# Side-chain choices in a minibinder for Exosporium protein C

The target is Exosporium protein C from Paenibacillaceae, or possibly one domain of it.

Target sequence: MTQLLDARTSTNITLATPLFPVDSFLFQNPTLVGQIGLNVAADTEGVIRVKLEGQIGVFIVAENAFSPVMQITIVRGDQPTDPLVSTTFVQFLPAEVGPKSIAIEAADFNVQAPESGVLVYTMYATSQSEDMGRPGPECLTGVAVTD

Starting binder: MRFPNFNGNPDENYLKKLREFLRKMIREVRRRDLSPEARRELMRLIYEMAALAAEVRDRIRSGDFEGMEELMEDFVEEFEEIFEEFVEILEENN

Backbone model:
């Protein structure tokens, strides 16, 4: 019998309420664009599964001579080097400009109950192009269940 | 930093100048030690200018030049208004 363990949503940037991003661009090293902590007791039994959904709003400020590529990763943990759950590459046409909304779906299966009682997922984004802005939204949702 | 002059030729060379200018605006925001509020306001203006530049690009590339002189005068006026606000915020925040 499948049981709900926890469901969480984090919002890093919203269009309705200005937030305080440290960097307004997705360039160079992976940038944190979402993070959640799911309550999963350390003694949880069964097969733990997590469904993850992310949304990132970006803005391509000007067209490029090449096709810009954006990389989006979700890790189980709070560091970019933690176990990888999902990697997505999004390629844009050279002439594309303006706002882009990117939706990511990912799943983490057969997850061990964390000793801390909190299962952390972090979403990172980066771009090779310096003209990829991040006006938002930036949102990560997770649902943990056990069977 | 100065907004590029429109020499009366709505062509690919003008579009290139607009793109280079947008990238200069981005670099100004990136290199400065700005408050989060100032950075957000400056980025909003960059996005507005980028959207307007895309409209100009699409019109020029469509090949429909009817009324283009008046249209370009309106675009340049809008670009200049956006840029004036951009500079004003930069000066208020270093």

All structures here come from a model, and their effects on binding are predicted rather than measured.

## The arginines and the target's acidic loops

Problem 1. Binder R23 hydrogen-bonds to the target's E63 backbone and salt-bridges to its D131. Binder R30 lies against target F25 and F27 and pairs with E130. What follows from R23K and R30M?

Solution. The pair is predicted to be very harmful. The model finds no reliable placement for the binder, so new contacts are unknown. Lysine keeps its charge but methionine has none, making the E130 salt bridge one possible loss.

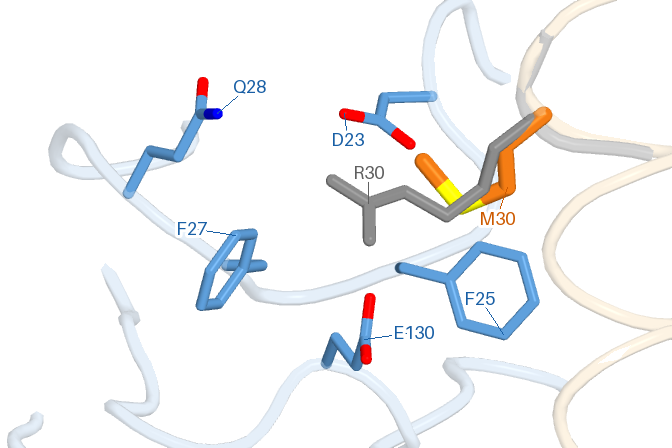
R30M, overlaid on the earlier pose near target F25, F27 and E130, with the old side chain gray, the new one orange and target residues blue. Here and below, any dashes link polar atoms that lie close in one sampled model; the text goes by what most predictions agree on, which may be fewer bonds.

Problem 2. Binder R19 and R57 form salt bridges with target E63. Binder Y47 rests on target F59, V61 and P135, and binder A50 also meets V61. How do R19H, Y47L, A50V and R57K fare?

Solution. By the model, this variant is far less likely to bind, and its position is uncertain. Weaker charge pairing and a reshaped nonpolar surface may both contribute.

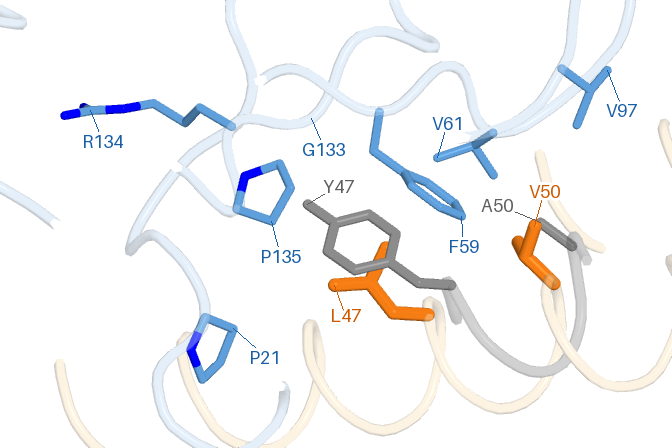
Y47L and A50V beside target F59, V61 and P135.

Problem 3. Binder R19, R23 and R57 all reach target E63, while binder P36 grazes target F20. What do R19E, R23K, P36D and R57D do?

Solution. They are predicted to be very harmful, leaving no dependable complex. Acids at binder positions 19 and 57 would probably repel target E63.

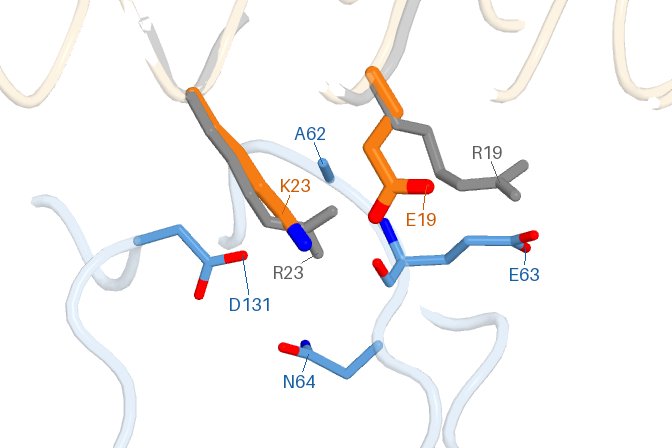
R23K and R19E, overlaid on the earlier pose near target E63 and D131.

Problem 4. Binder R19 pairs with target E63, and binder R23 with target D131. What happens with R19N and R23N?

Solution. Binding becomes much less likely in the model, which cannot settle on an arrangement. Asparagine can form hydrogen bonds, but is probably too short, and lacks the charge, to stand in for these arginines.

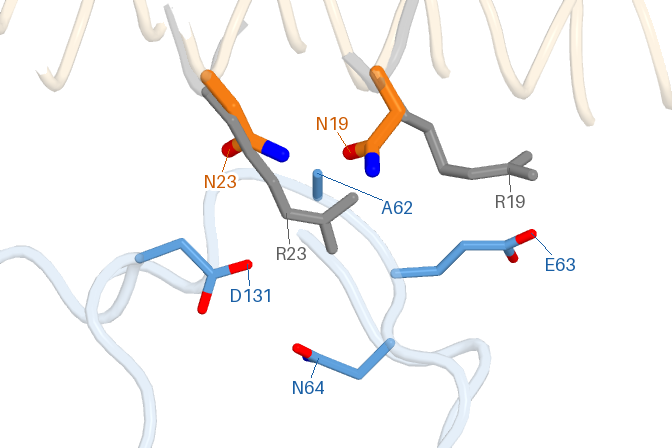
R19N and R23N, overlaid on the earlier pose near target E63 and D131.

Problem 5. Binder R19 pairs with target E63, and binder Y47 covers target F59, V61 and P135. Binder P36 and A54 brush target F20 and V97, respectively. What comes of R19T, P36R, Y47F and A54S?

Solution. The combination is predicted to do great harm, and no trustworthy interface emerges. Losing the charge of binder R19 or the hydroxyl of Y47 could matter, but the effects cannot be separated.

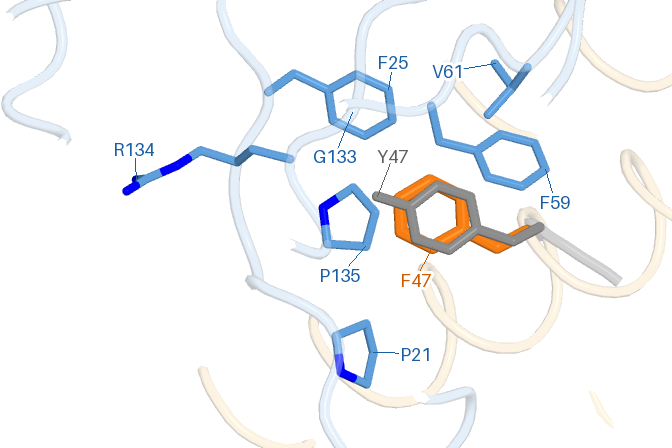
Y47F among target F59, V61, R134 and P135.

Problem 6. Binder R23 and R27 form salt bridges with target D131 and E130, respectively. How does the design respond to R23I and R27L?

Solution. It is far less likely to bind, by the model, and has no clear docking position. Hydrocarbon side chains presumably offer these neighbouring acids nothing in place of the lost charges.

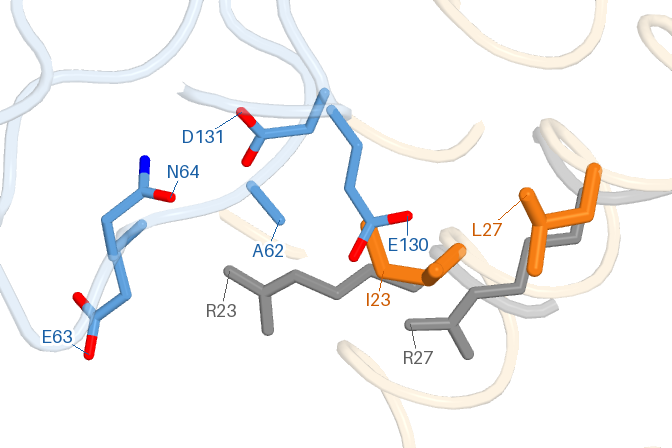
R23I and R27L facing target E63, E130 and D131.

Problem 7. Binder A54 lightly touches target V97, while binder M25 and E55 have no lasting target contact. What is the effect of M25L, A54L and E55D?

Solution. These substitutions are predicted to be harmful. Binder L54 still only skims target V97, the other two remain out of steady contact, and binder L22 loses its packing against target V61. The helices may shift, but the contacts give no clear explanation.

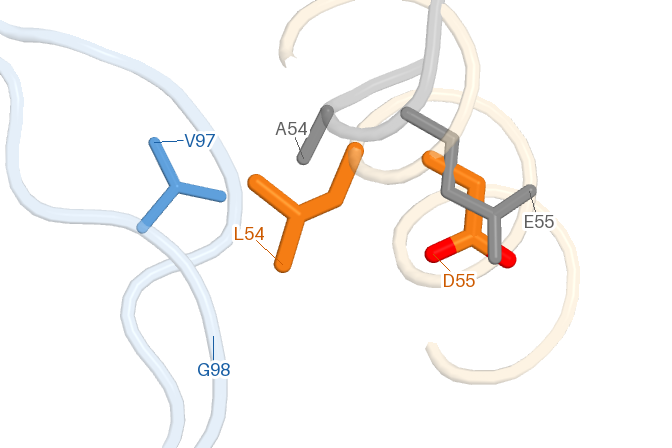
A54L and E55D with target V97 and G98.

Problem 8. Binder R19 and R57 pair with target E63, and binder R23 and R27 with target D131 and E130. What results from R19K, R23W, R27K and R57V?

Solution. The model rates binding as much less likely and gives no reliable complex. The lysines retain charge, but tryptophan and valine cannot form salt bridges, which may undermine the hold on both acidic loops.

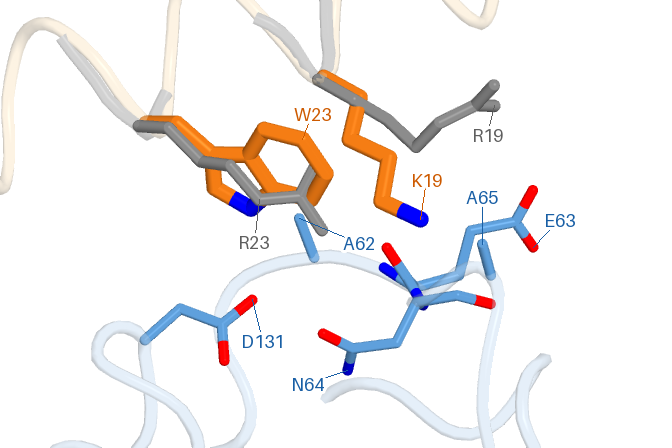
R23W and R19K, overlaid on the earlier pose near target A62, E63 and D131.

## Around the target's S24 and F25

Problem 9. Binder R30 contacts target F25, F27 and E130, and binder I46 sits against target V61. What do R30W and I46L bring?

Solution. A large harmful effect is predicted, with the binder's placement unresolved. Tryptophan might suit the phenylalanines but cannot pair its charge with an acid as arginine does. Leucine's different branching may also fit poorly.

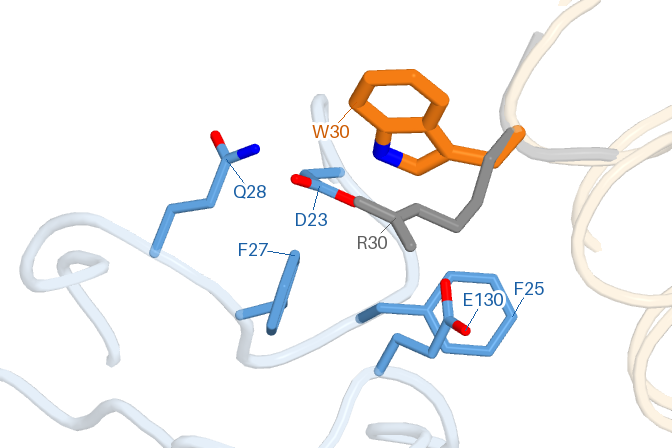
R30W, overlaid on the earlier pose near target F25, F27 and E130.

Problem 10. Binder R39 leans on target S24, and binder A51 has no steady partner. How do R39Q and A51K fare?

Solution. The pair is predicted to be helpful, and this variant becomes the best design so far. Binder Q39 brushes target D23, S24 and F25, binder K51 lies against target F59, and binder M43 loses its packing with S24. Lysine's long carbon chain may help by reaching a ring that alanine cannot, though neither substitution is tested alone.

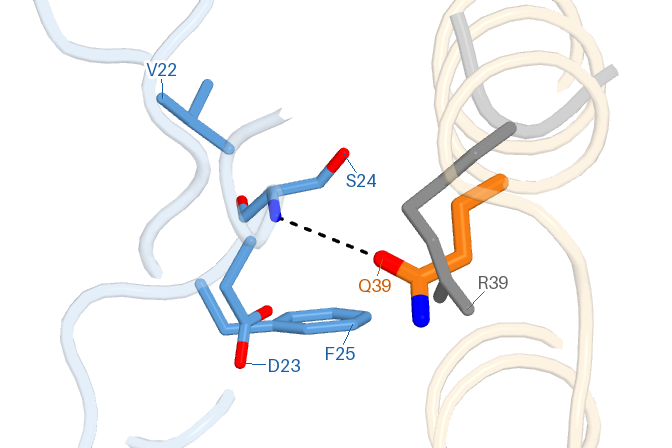
R39Q beside target D23, S24 and F25.

Problem 11. Binder R23 engages target D131 and the E63 backbone, binder M43 touches target F25, and binder E20 has no regular contact. What happens on adding E20D, R23K and M43S?

Solution. The variant is more likely to bind, by the model, so all three are carried forward. Binder S43 hydrogen-bonds to target S24 and still meets F25, while binder K23 only grazes target E130 and D131. Binder I26, R30 and I46 gain packing with target D131, F27 and F25, respectively. The small serine may let the surfaces settle closer, but cannot take sole credit.

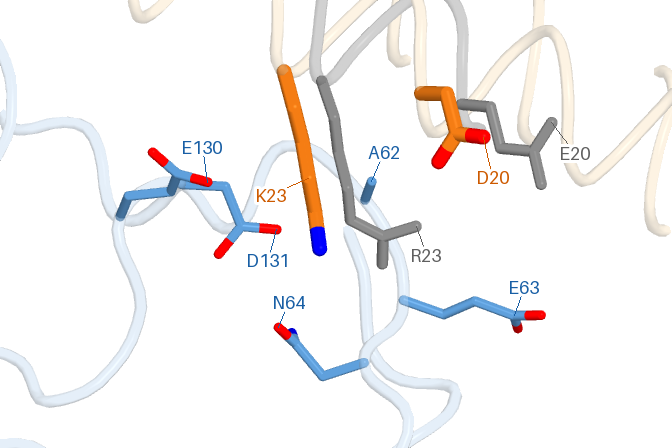
R23K and E20D with target E63, E130 and D131.

## The nonpolar patch at target V61 and its rim

Problem 12. Binder L22, I26 and A50 all contact target V61, and binder R19 pairs with target E63. What follows from R19N, L22Y, I26R and A50P?

Solution. Compared with the best design so far, the set is predicted to be very harmful and yields no credible docking. Plausible causes include a lost salt bridge, a charge forced into nonpolar surroundings and a proline disrupting the second helix.

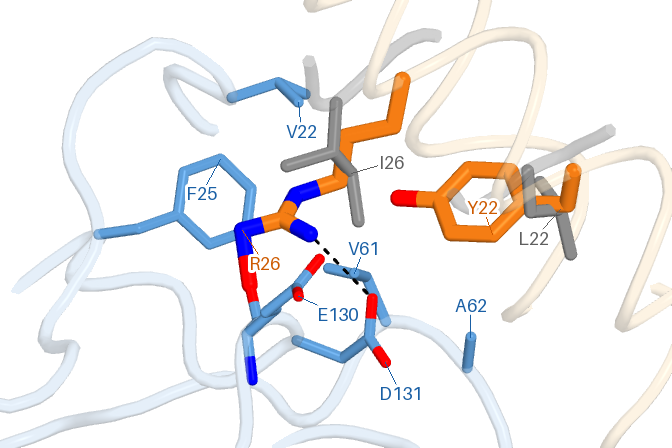
I26R and L22Y near target F25, V61 and D131.

Problem 13. Binder L22 meets target V61, binder I26 meets target F25, V61 and D131, and binder K51 meets target F59. What do L22F, I26T and K51I do?

Solution. They make binding far less likely, by the model, and leave the contacts undetermined. Threonine's hydroxyl may be poorly satisfied in this greasy patch, and phenylalanine may crowd it.

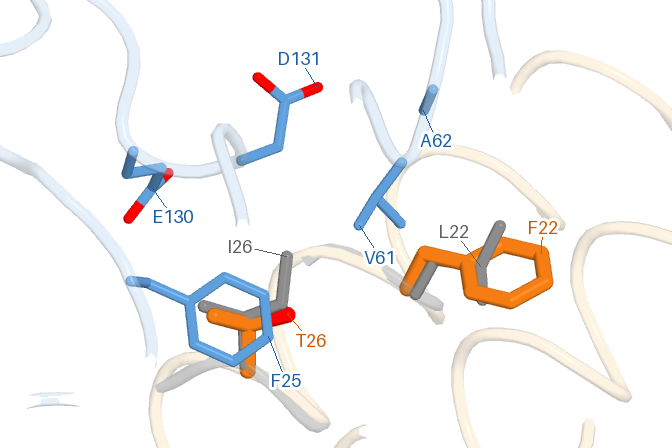
I26T and L22F, overlaid on the earlier pose near target F25, V61 and D131.

Problem 14. Binder Y47 now spans target F25, F59, V61, G133 and P135 and hydrogen-bonds to the R134 backbone. Binder Q39 bonds to the target's S24 backbone, and binder L22 touches target V61. How do L22F, Q39I and Y47H turn out?

Solution. The predicted harm is large, with no well-defined complex. Histidine is smaller and more polar than tyrosine, and isoleucine's side chain cannot hydrogen-bond, so both packing and polar contacts may suffer.

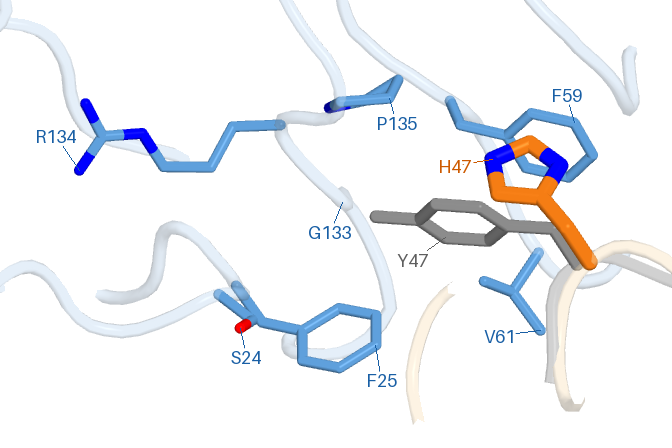
Y47H, overlaid on the earlier pose near target F25, F59, V61 and R134.

Problem 15. Binder R27 pairs with target E130, binder R30 rests on target F27, and binder S43 contacts target S24 and F25. What comes of R27F, R30Q and S43Y?

Solution. This variant is much less likely to bind, according to the model, which cannot place it reliably. It removes positive charge near target E130, and tyrosine may be too bulky beside target S24.

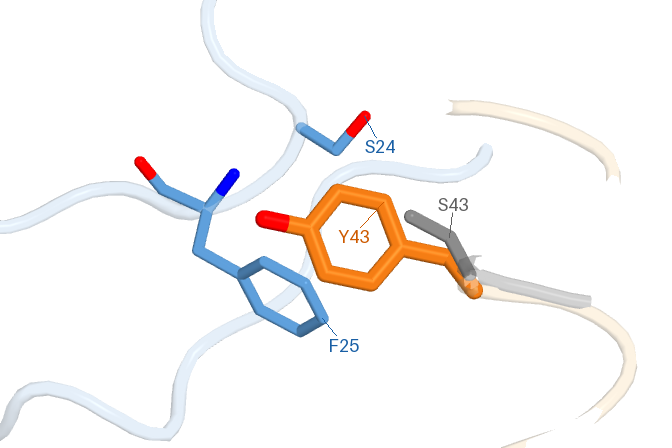
S43Y, overlaid on the earlier pose near target S24 and F25.

Problem 16. Binder I26 nestles against target F25, V61 and D131, while binder E37, E80 and E88 have no steady target contact. What is the effect of I26V, E37I, E80R and E88R?

Solution. Together they are predicted to be helpful, and all are kept. Binder V26 retains the same partners, and the other three still lack steady ones. Binder K23 gains packing with target A62 and hydrogen bonds to N64 and the E63 backbone, while binder L22 leaves target V61. The smaller valine may allow this adjustment, or a more positive binder may better suit the acidic target.

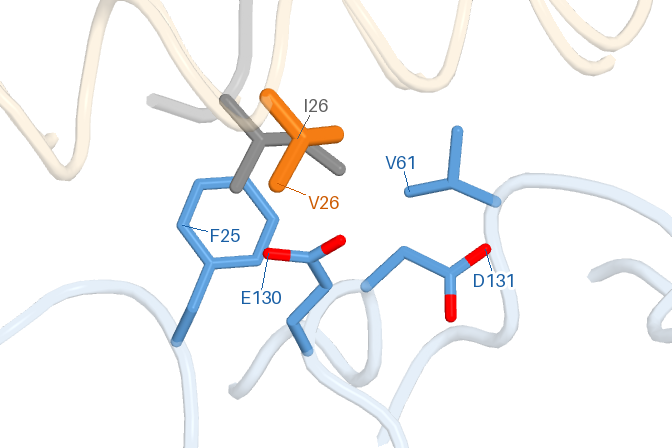
I26V among target F25, V61 and D131.

Problem 17. Binder P36 now sits against target P21, and binder S43 against target F25. What happens with P36S and S43E?

Solution. The pair is predicted to be very harmful, leaving no convincing bound arrangement. Glutamate may be unwelcome beside the target's nonpolar F25 and acidic D23, and losing the proline contact could add to the cost.

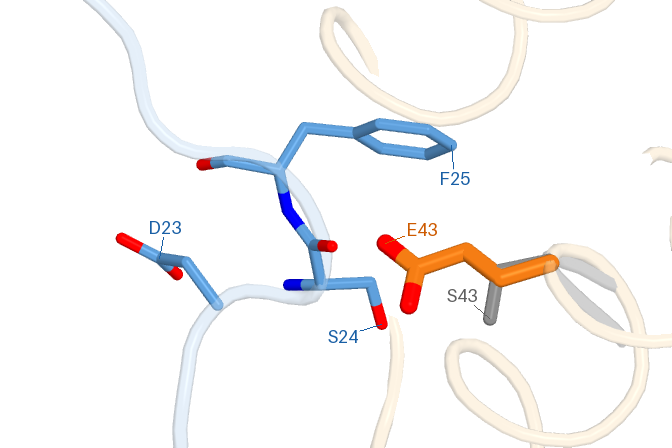
S43E, overlaid on the earlier pose near target D23, S24 and F25.

## The whole interface

The best design overall is the variant from Problem 16, which by the model is far more likely to bind than the start. It carries E20D, R23K, I26V, E37I, R39Q, M43S, A51K, E80R and E88R, and its interface is predicted with confidence.

Final binder: MRFPNFNGNPDENYLKKLRDFLKKMVREVRRRDLSPIAQRELSRLIYEMAKLAAEVRDRIRSGDFEGMEELMEDFVEEFREIFEEFVRILEENN

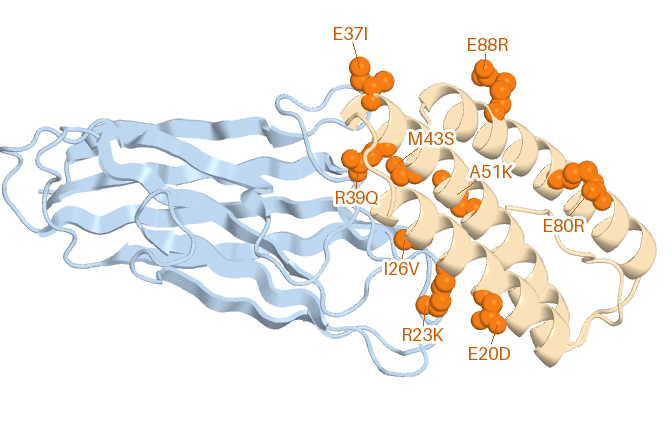
The final complex, with the target pale blue, the binder pale orange and side chains that differ from the start as orange spheres.

The predictions favor a nonpolar centre bordered by long, positive side chains. Because substitutions always come in groups here, each preference is an inference. Binder arginines 19, 57 and 61 surround target E63, arginines 27 and 30 pair with target E130, and lysine or arginine at 23 reaches target D131.

In the centre, the model favors binder valine or isoleucine at 26, isoleucine at 46, tyrosine at 47 and alanine at 50 against the patch formed by target F25, F59 and V61. The tyrosine also hydrogen-bonds to the target's R134 backbone. At the rim, it favors binder glutamine at 39 and a small serine at 43 beside target S24 and F25, proline at 36 against target P21, and lysine at 51 along target F59.

The predictions argue against removing or reversing the positive charges facing the acidic loops, replacing binder Y47, putting polar side chains at 26 or aromatic ones at 22, and placing a large ring or an acid at 43.